# Replacements in a nanobody against phosphoenolpyruvate–glycerone phosphotransferase

The target is phosphoenolpyruvate–glycerone phosphotransferase from *Thermomicrobium* sp.

Target sequence: MVGLVIVSHSAKIAEGTREFALEMVKGVVPIYAVGGVEGDRLGTDVTKILEALQAALAEADDVLVLGDLGSSLLGARTAIELLDERARQRVRISQAALVEGAVIAAIEASVGKSRDEVEAAARQAVSVVKSAL

Starting nanobody, numbered sequentially: QVQLVESGGRLVQTGGSLRLSCAASGDTSRVKVMGWFRQAPGKEREFVAAIEVRTGSTYYADSVAGRFTISRDNAKNTVALQMNSLKPEDTAIYYCAAIEEDDDDEVTRYWGQGTQVTVSS

Backbone model:
């Protein structure tokens, strides 16, 4: 089972993306959202990302991380350095678009695809959805 | 470069308390998170606790939650680990760690030399 961790500078963007992805798969995929800092401010917090990673790793064999901007993905890379060695091998960061990628990743994970397949589908989501429109 | 020096490790009895300290020196301006790991004989190094430099948010491994407290003194670039209710399974070399983010989207992890904590029965 592949789980997802959604990282954004905005807690609302992260949670909204999580809710949307879960709606598409009726909650069968572990999906965690993390974003913002104390006081409803925009930003990322490495220890909160670490907490989300550990929660996802407890429910899934492998974890895929999606982010809104490169600085969110940098925060996720920082948090990965705090994981135990075996846990670190189970986490991968994707450069897929956040919303489209999370929805497609959730669908592919829900049907039992591997992490490589889930990530590849997530990366393609932008070119399929938006270029067709 | 960041250099880390731990101190405070020693022999204590089960149920006792101990405070570890880690002093950071060098260019610490890009350090985002500091923390503690430990390595018992024959085991892999495992995460203990972390503190986010900018926000002060903390996270603990389940095995130490409620017993250990990580804190940071920003003025002195030090991180401390207060360890209470110590158990024999807490016996390990404790390592301070710092994680730096640079402008090239690279992450660098620095380690201290370690300090031995031994908890006797």
């Amino acid at each position: 089972m592949v789980g997802l961790v959604i990282v954004s500078h905005s807690a609302k963007i992260a949670e909204g993306t999580r809710e949307f992805a879960l709606e598409m798969v009726k909650g069968v995929v572990p999906i965690y959202a993390v974003g913002g800092v104390e006081g409803d401010r925009l930003g990322t917090d490495v220890t909160k990302i670490l907490e989300a990673l550990q929660a996802a790793l407890a429910e899934a064999d492998d974890v895929l991380v999606l982010g809104d901007l490169g600085s969110s993905l940098l925060g996720a890379r920082t948090a990965i350095e705090l994981l135990d060695e075996r846990a670190r091998q189970r986490v991968r960061i994707s450069q897929a678009a956040l919303v489209e990628g999370a929805v497609i990743a959730a669908i592919e994970a829900s049907v039992g695809k591997s992490r490589d397949e889930v990530e590849a589908a997530a990366r393609q989501a932008v070119s399929v959805v938006k270029s067709a429109l | 470069q960041v250099q880390l020096v731990e101190s405070g490790g020693r022999l204590v009895q089960t149920g006792g308390s101990l405070r570890l300290s880690c002093a950071a020196s060098g260019d610490t301006s890009r350090v985002k998170v500091m923390g503690w790991f430990r390595q018992a004989p024959g085991k892999e190094r495992e995460f203990v606790a972390a503190i986010e430099v900018r926000t002060g948010s903390t996270y603990y491994a389940d095995s130490v939650a409620g017993r250990f407290t990580i804190s940071r003194d920003n003025a002195k670039n030090t991180v401390a680990l207060q360890m209470n209710s110590l158990k024999p399974e807490d016996t390990a070399i404790y390592y301070c760690a710092a994680i730096e983010e640079d402008d090239d989207d690279e992450v660098t992890r620095y380690w201290g030399q370690g300090t031995q904590v031994t908890v006797s029965s």

All structures and binding effects here are computed and await experimental testing.

## R54K and S57T

Both replacements lie in the binder's CDR2, where Arg54 has no steady contact and Ser57 hydrogen-bonds to target Asp45. The predicted call is much worse, so the starting design remains the running best. No reliable complex is modelled. A branched threonine may fit poorly beside target Asp45, but the lysine could also be responsible.

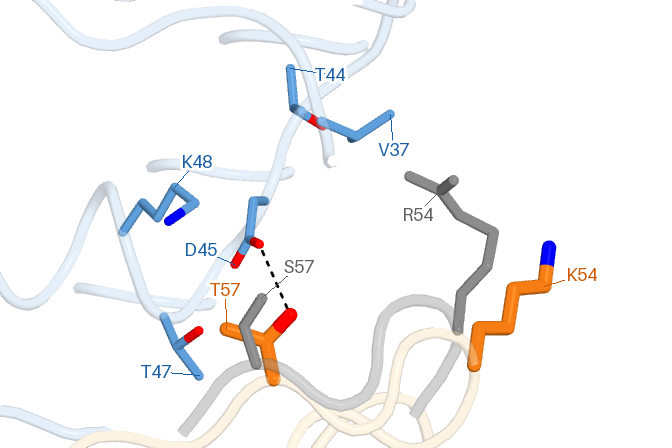
R54K and S57T near target Asp45 and Thr47, with old side chains gray, new ones orange and target residues blue. Dashes in these pictures mark polar contacts in a single prediction; only those that persist from model to model count as bonds in the text.

## I99V

Ile99 in CDR3 rests against target Thr78, Glu81 and Leu82. I99V is predicted to favor binding and becomes the running best. Valine keeps Thr78 and Glu81 but releases Leu82, as does binder Ala50, while binder Arg109 now packs against target Glu81. The shorter side chain may let CDR3 settle more comfortably on this helix.

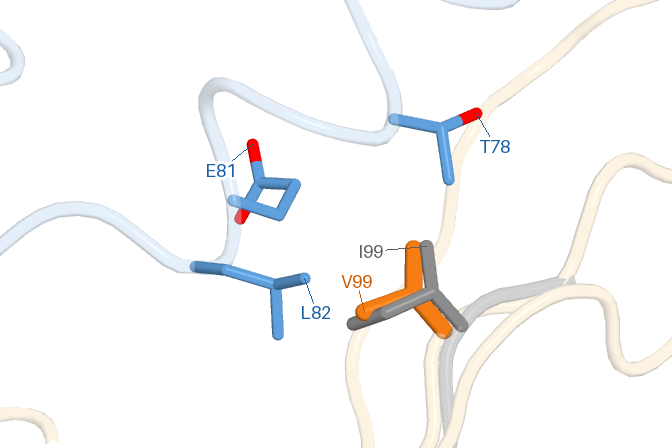
I99V beside target Thr78, Glu81 and Leu82.

## S57K and E106N

Ser57 bonds to target Asp45, and Glu106 in CDR3 forms a salt bridge with target Arg77. Against the running best, this variant is expected to bind far more weakly. Its placement on the target is uncertain. Lysine complements aspartate in charge but may be too long here, and asparagine cannot preserve the salt bridge.

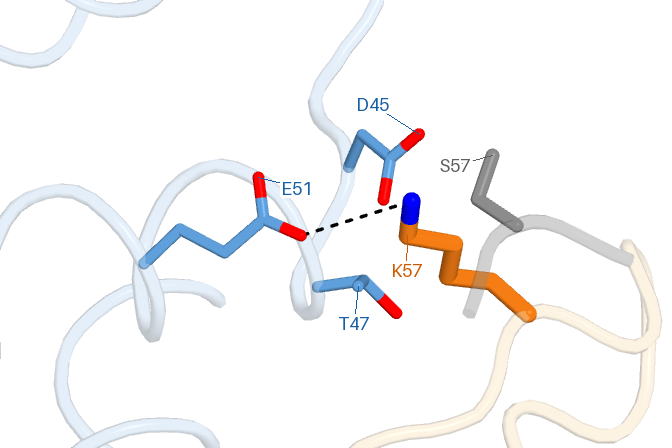
S57K near target Asp45, Thr47 and Glu51.

## V33T and E101D

Val33 in CDR1 contacts target Val46 and Leu82, while Glu101 in CDR3 lies against target Leu74 and hydrogen-bonds to Thr78. The pair is classified as strongly reducing predicted affinity, and no dependable arrangement emerges. Threonine may bring an unsatisfied hydroxyl into a hydrophobic patch, or aspartate may hold its charge in an awkward position.

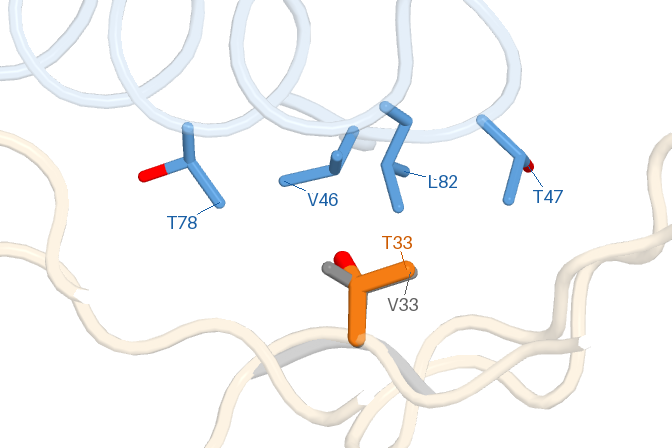
V33T, overlaid on the earlier design's pose, near target Val46 and Leu82.

## S57G and T58L

In CDR2, Ser57 bonds to target Asp45 and Thr58 only grazes target Thr47. The computed call is no real difference, and the running best stands. Gly57 skims target Asp45 and Thr47, and Leu58 stays peripheral. Binder Thr55 gains packing against target Asp45, while binder Asp105 leaves target Leu74. The serine's hydrogen bond appears dispensable, perhaps because Thr55 engages the same aspartate.

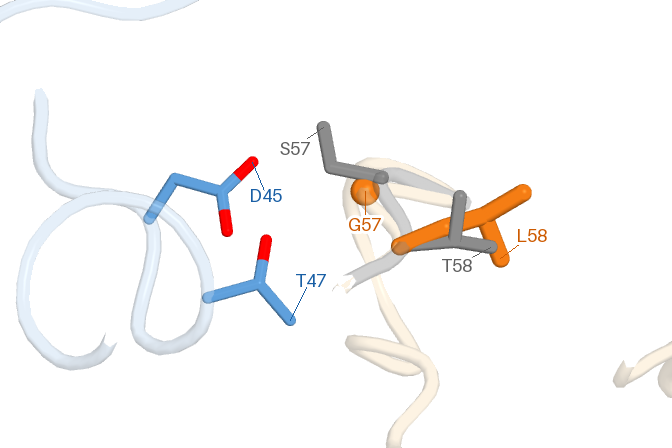
S57G and T58L beside target Asp45 and Thr47.

## T55V and S57R

Thr55 and Ser57 in CDR2 both hydrogen-bond to target Asp45. Replacing them together is predicted to disfavor binding heavily. The model finds no convincing complex. Both hydroxyls are gone, and the bulky arginine may crowd the aspartate rather than pair with it.

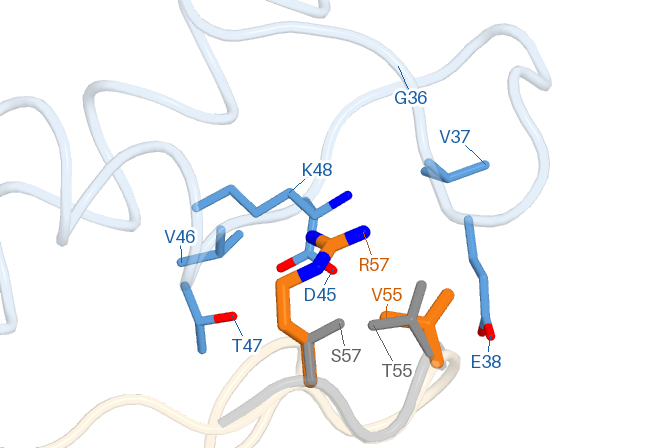
T55V and S57R, overlaid on the earlier design's pose, around target Val37, Asp45 and Thr47.

## S57G and E106Q

This variant replaces Ser57, a partner of target Asp45, and Glu106, which ion-pairs with target Arg77. It is expected to bind about as well as the running best and is not adopted. Gly57 and Gln106 retain only glancing contacts. Binder Glu52 gains a hydrogen bond to the backbone of target Val46, and binder Thr55 packs against target Asp45. The salt bridge thus seems expendable, which points to lysine as the likelier problem in S57K/E106N.

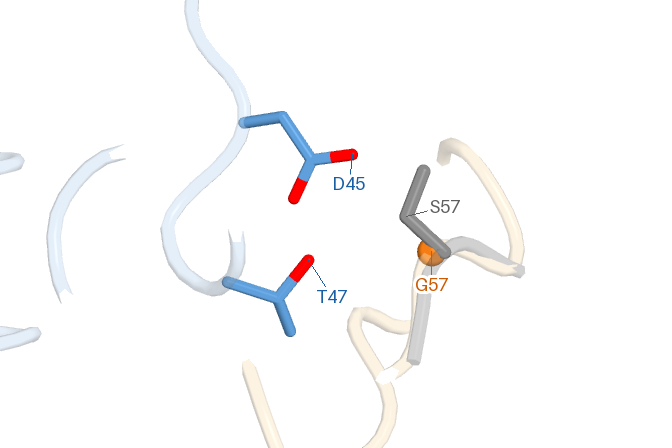
S57G beside target Asp45 and Thr47.

## Y59F and D105Y

Tyr59 in CDR2 lies across target Leu50, Glu51 and Gln54. Asp105 in CDR3 contacts target Leu74 and makes a backbone hydrogen bond with Arg77. The prediction classes the pair as affinity-reducing. All these contacts persist and Phe59 adds target Thr47, so contacts alone do not explain the decline.

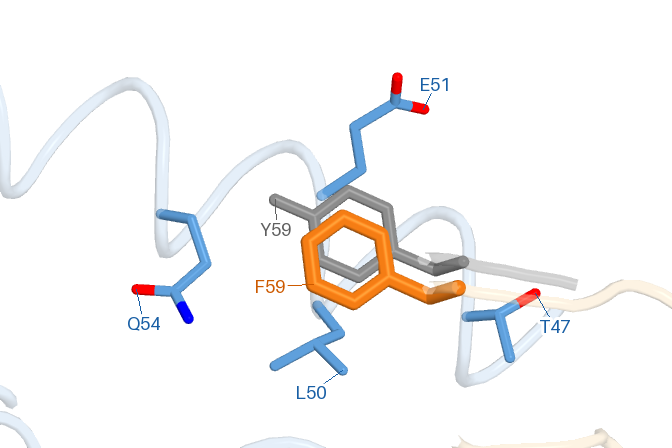
Y59F against target Thr47, Leu50, Glu51 and Gln54.

## V33L and R109L

Val33 touches target Val46 and Leu82. Arg109 in CDR3 sits near the like-charged target Arg88 and holds target Glu81 through packing, a salt bridge and a hydrogen bond to its backbone. The predicted call is far worse, with no trustworthy binding geometry. Leucine at 109 cannot make those polar interactions, and leucine at 33 may overfill its space.

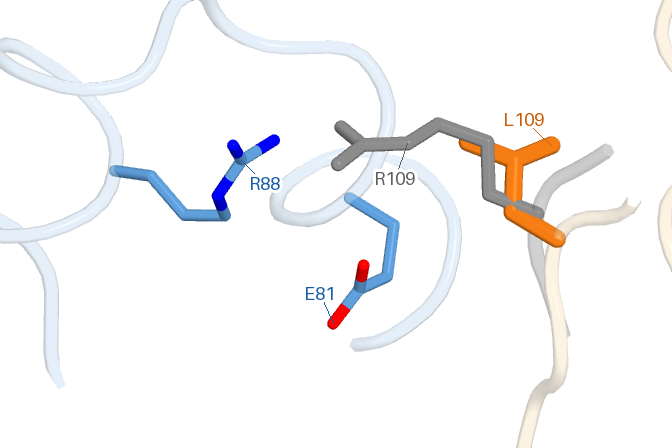
R109L near target Glu81 and Arg88.

## Y59F and V107L

Tyr59 covers target Leu50, Glu51 and Gln54, and Val107 in CDR3 sits against target Arg77, Thr78 and Glu81. Together the replacements are predicted to disfavor binding strongly. Phe59 again adds target Thr47, while Leu107 trades target Glu81 for Leu74. The longer leucine may misalign CDR3. Both Phe59 variants lose ground, so the tyrosine hydroxyl may also matter, although it is never removed alone.

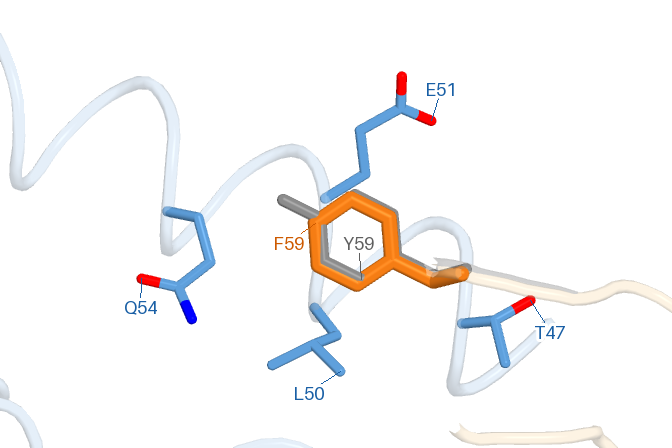
Y59F beside target Thr47, Leu50, Glu51 and Gln54.

## D105G

Asp105 touches target Leu74 and shares a backbone hydrogen bond with Arg77. The D105G variant and the running best are expected to bind about equally, so aspartate stays. Glycine loses the Leu74 contact but keeps the bond, suggesting that this position contributes mainly through its backbone.

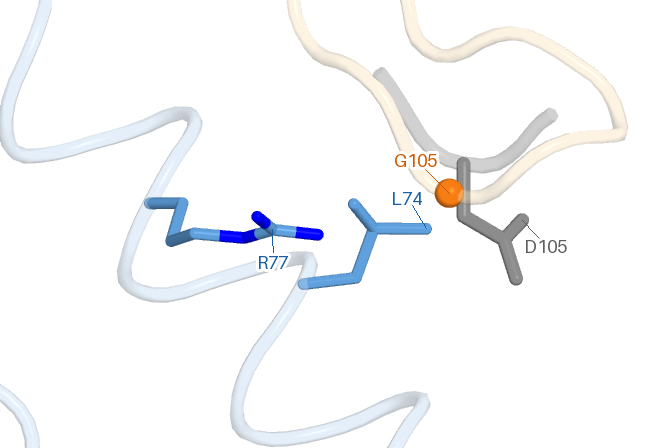
D105G beside target Leu74 and Arg77.

## E101I

Glu101 contacts target Leu74 and hydrogen-bonds to Thr78. E101I is classified as neutral for predicted affinity and is not retained. Isoleucine keeps the Leu74 contact without the hydrogen bond. Nonpolar packing may offset that loss, and neither the charge nor the bond appears essential.

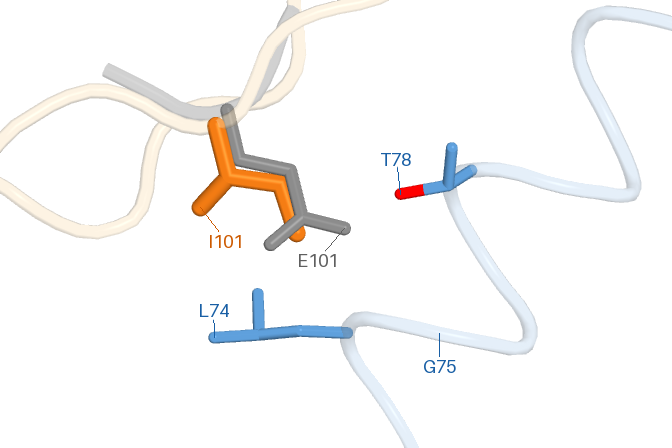
E101I near target Leu74, Gly75 and Thr78.

## S57D and R109I

Ser57 bonds to target Asp45, and Arg109 grips target Glu81. The computed call is much worse, and the complex cannot be placed with confidence. Aspartate probably repels target Asp45, while isoleucine forfeits the salt bridge. Either could account for the result.

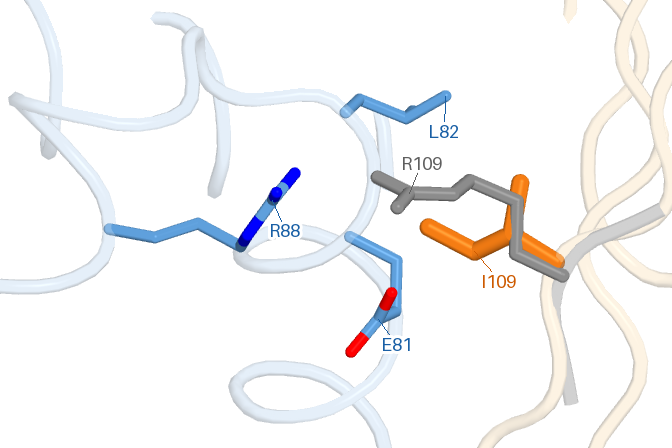
R109I, overlaid on the earlier design's pose, near target Glu81, Leu82 and Arg88.

## K32R and V33A

In CDR1, Lys32 only brushes target Thr78, and Val33 contacts target Val46 and Leu82. The pair is predicted to favor binding and joins I99V in the running best. Arg32 hydrogen-bonds to the backbone and side chain of target Thr44 and packs against Val46 and Thr78. Ala33 keeps only target Val46. Binder Glu52 gains a bond to the Val46 backbone, while binder Phe47 releases target Leu82. Arginine may bridge the target's loop and helix, with alanine making room, but their contributions cannot be separated.

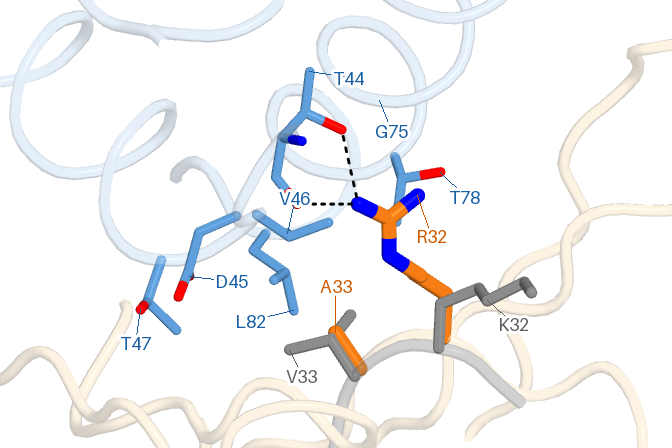
K32R and V33A among target Thr44, Val46, Thr78 and Leu82.

## E52D and V53L

Glu52 in CDR2 packs against target Val46 and the like-charged Asp45, and bonds to the Val46 backbone. Val53 has no persistent contact. The variant is expected to bind more tightly than the running best and replaces it. Asp52 keeps its Val46 interactions and remains near Asp45 without packing against it, while Leu53 makes no lasting contact.

Binder Thr55 gains packing with target Asp45, and binder Tyr59 with target Thr47. Binder Arg32 loses its bond to the target Thr44 side chain, and binder Ala33 leaves target Val46. The shorter acid may ease crowding, though leucine could also help by shaping the loop.

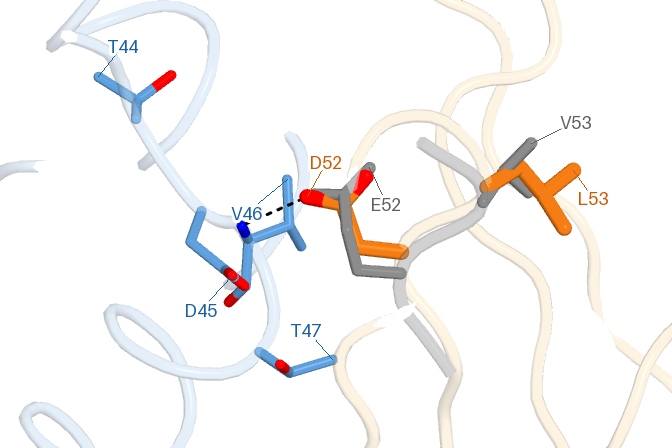
E52D and V53L near target Asp45, Val46 and Thr47.

## T55I and S57N

Thr55 and Ser57 both bond to target Asp45, and Thr55 also packs against it. The pair is classed as neutral for predicted affinity and is not carried forward. Ile55 rests on target Val37 and Asp45, while Asn57 packs against Asp45 and hydrogen-bonds to it and to target Glu38. These gains may balance the lost threonine bond.

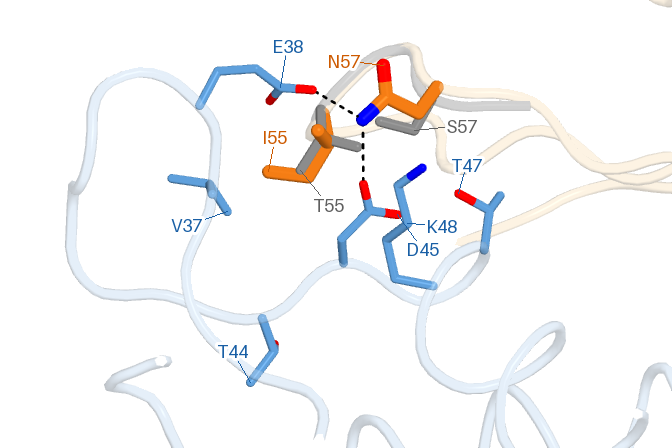
T55I and S57N near target Val37, Glu38 and Asp45.

## D52N and R109N

Asp52 bonds to the backbone of target Val46 near Asp45, and Arg109 engages target Glu81. The predicted call is far worse, with no credible complex. Any relief of repulsion at 52 may be outweighed by the lost salt bridge. Every variant lacking Arg109 fares very poorly, although each carries another replacement.

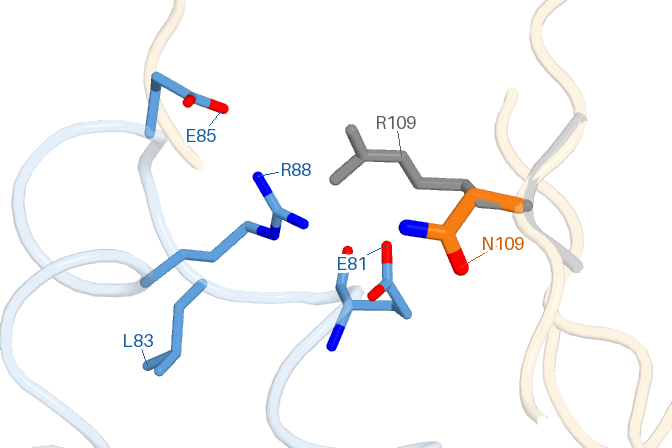
R109N, overlaid on the earlier design's pose, near target Glu81 and Arg88.

## Final design and target preferences

The best design combines K32R, V33A, E52D, V53L and I99V. It is predicted to bind far better than the starting nanobody, with a confidently modelled interface.

Final sequence: QVQLVESGGRLVQTGGSLRLSCAASGDTSRVRAMGWFRQAPGKEREFVAAIDLRTGSTYYADSVAGRFTISRDNAKNTVALQMNSLKPEDTAIYYCAAVEEDDDDEVTRYWGQGTQVTVSS

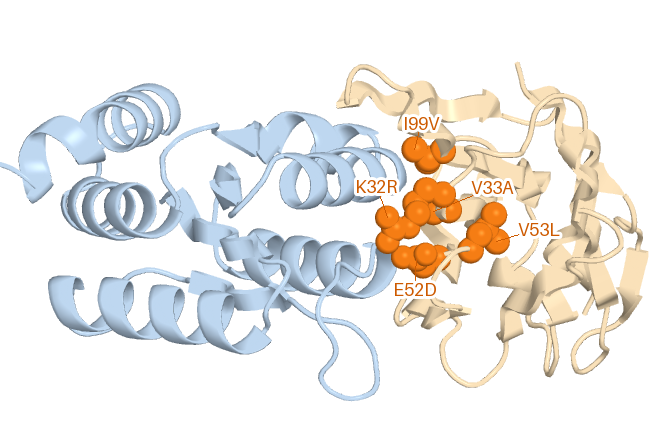
The final complex, with the target pale blue, the binder pale orange and side chains differing from the start as orange spheres.

Along the target helix spanning Leu74 to Leu82, the predictions favor compact valines at binder positions 99 and 107, and Arg109 paired with target Glu81. Binder position 101 accepts glutamate or isoleucine, and the acidic side chains at 105 and 106 appear optional.

Around target Thr44 to Val46, they favor binder Arg32 with a small Ala33, and Asp52 with Leu53. Target Asp45 is suited by small, uncharged hydrogen-bond donors, such as binder Thr55 and Ser57, although glycine at 57 and the Ile55/Asn57 pair are tolerated. Binder Tyr59 covers the adjoining helix. Framework residues complete the modelled interface: Phe37 meets target Leu82, Phe47 meets target Leu50 and Asp84, and Glu44 pairs with target Arg86.

On evidence from paired replacements, the predictions argue against losing Arg109, placing a charged residue or threonine at 57, using leucine or threonine at 33, enlarging Val107, or removing the Tyr59 hydroxyl.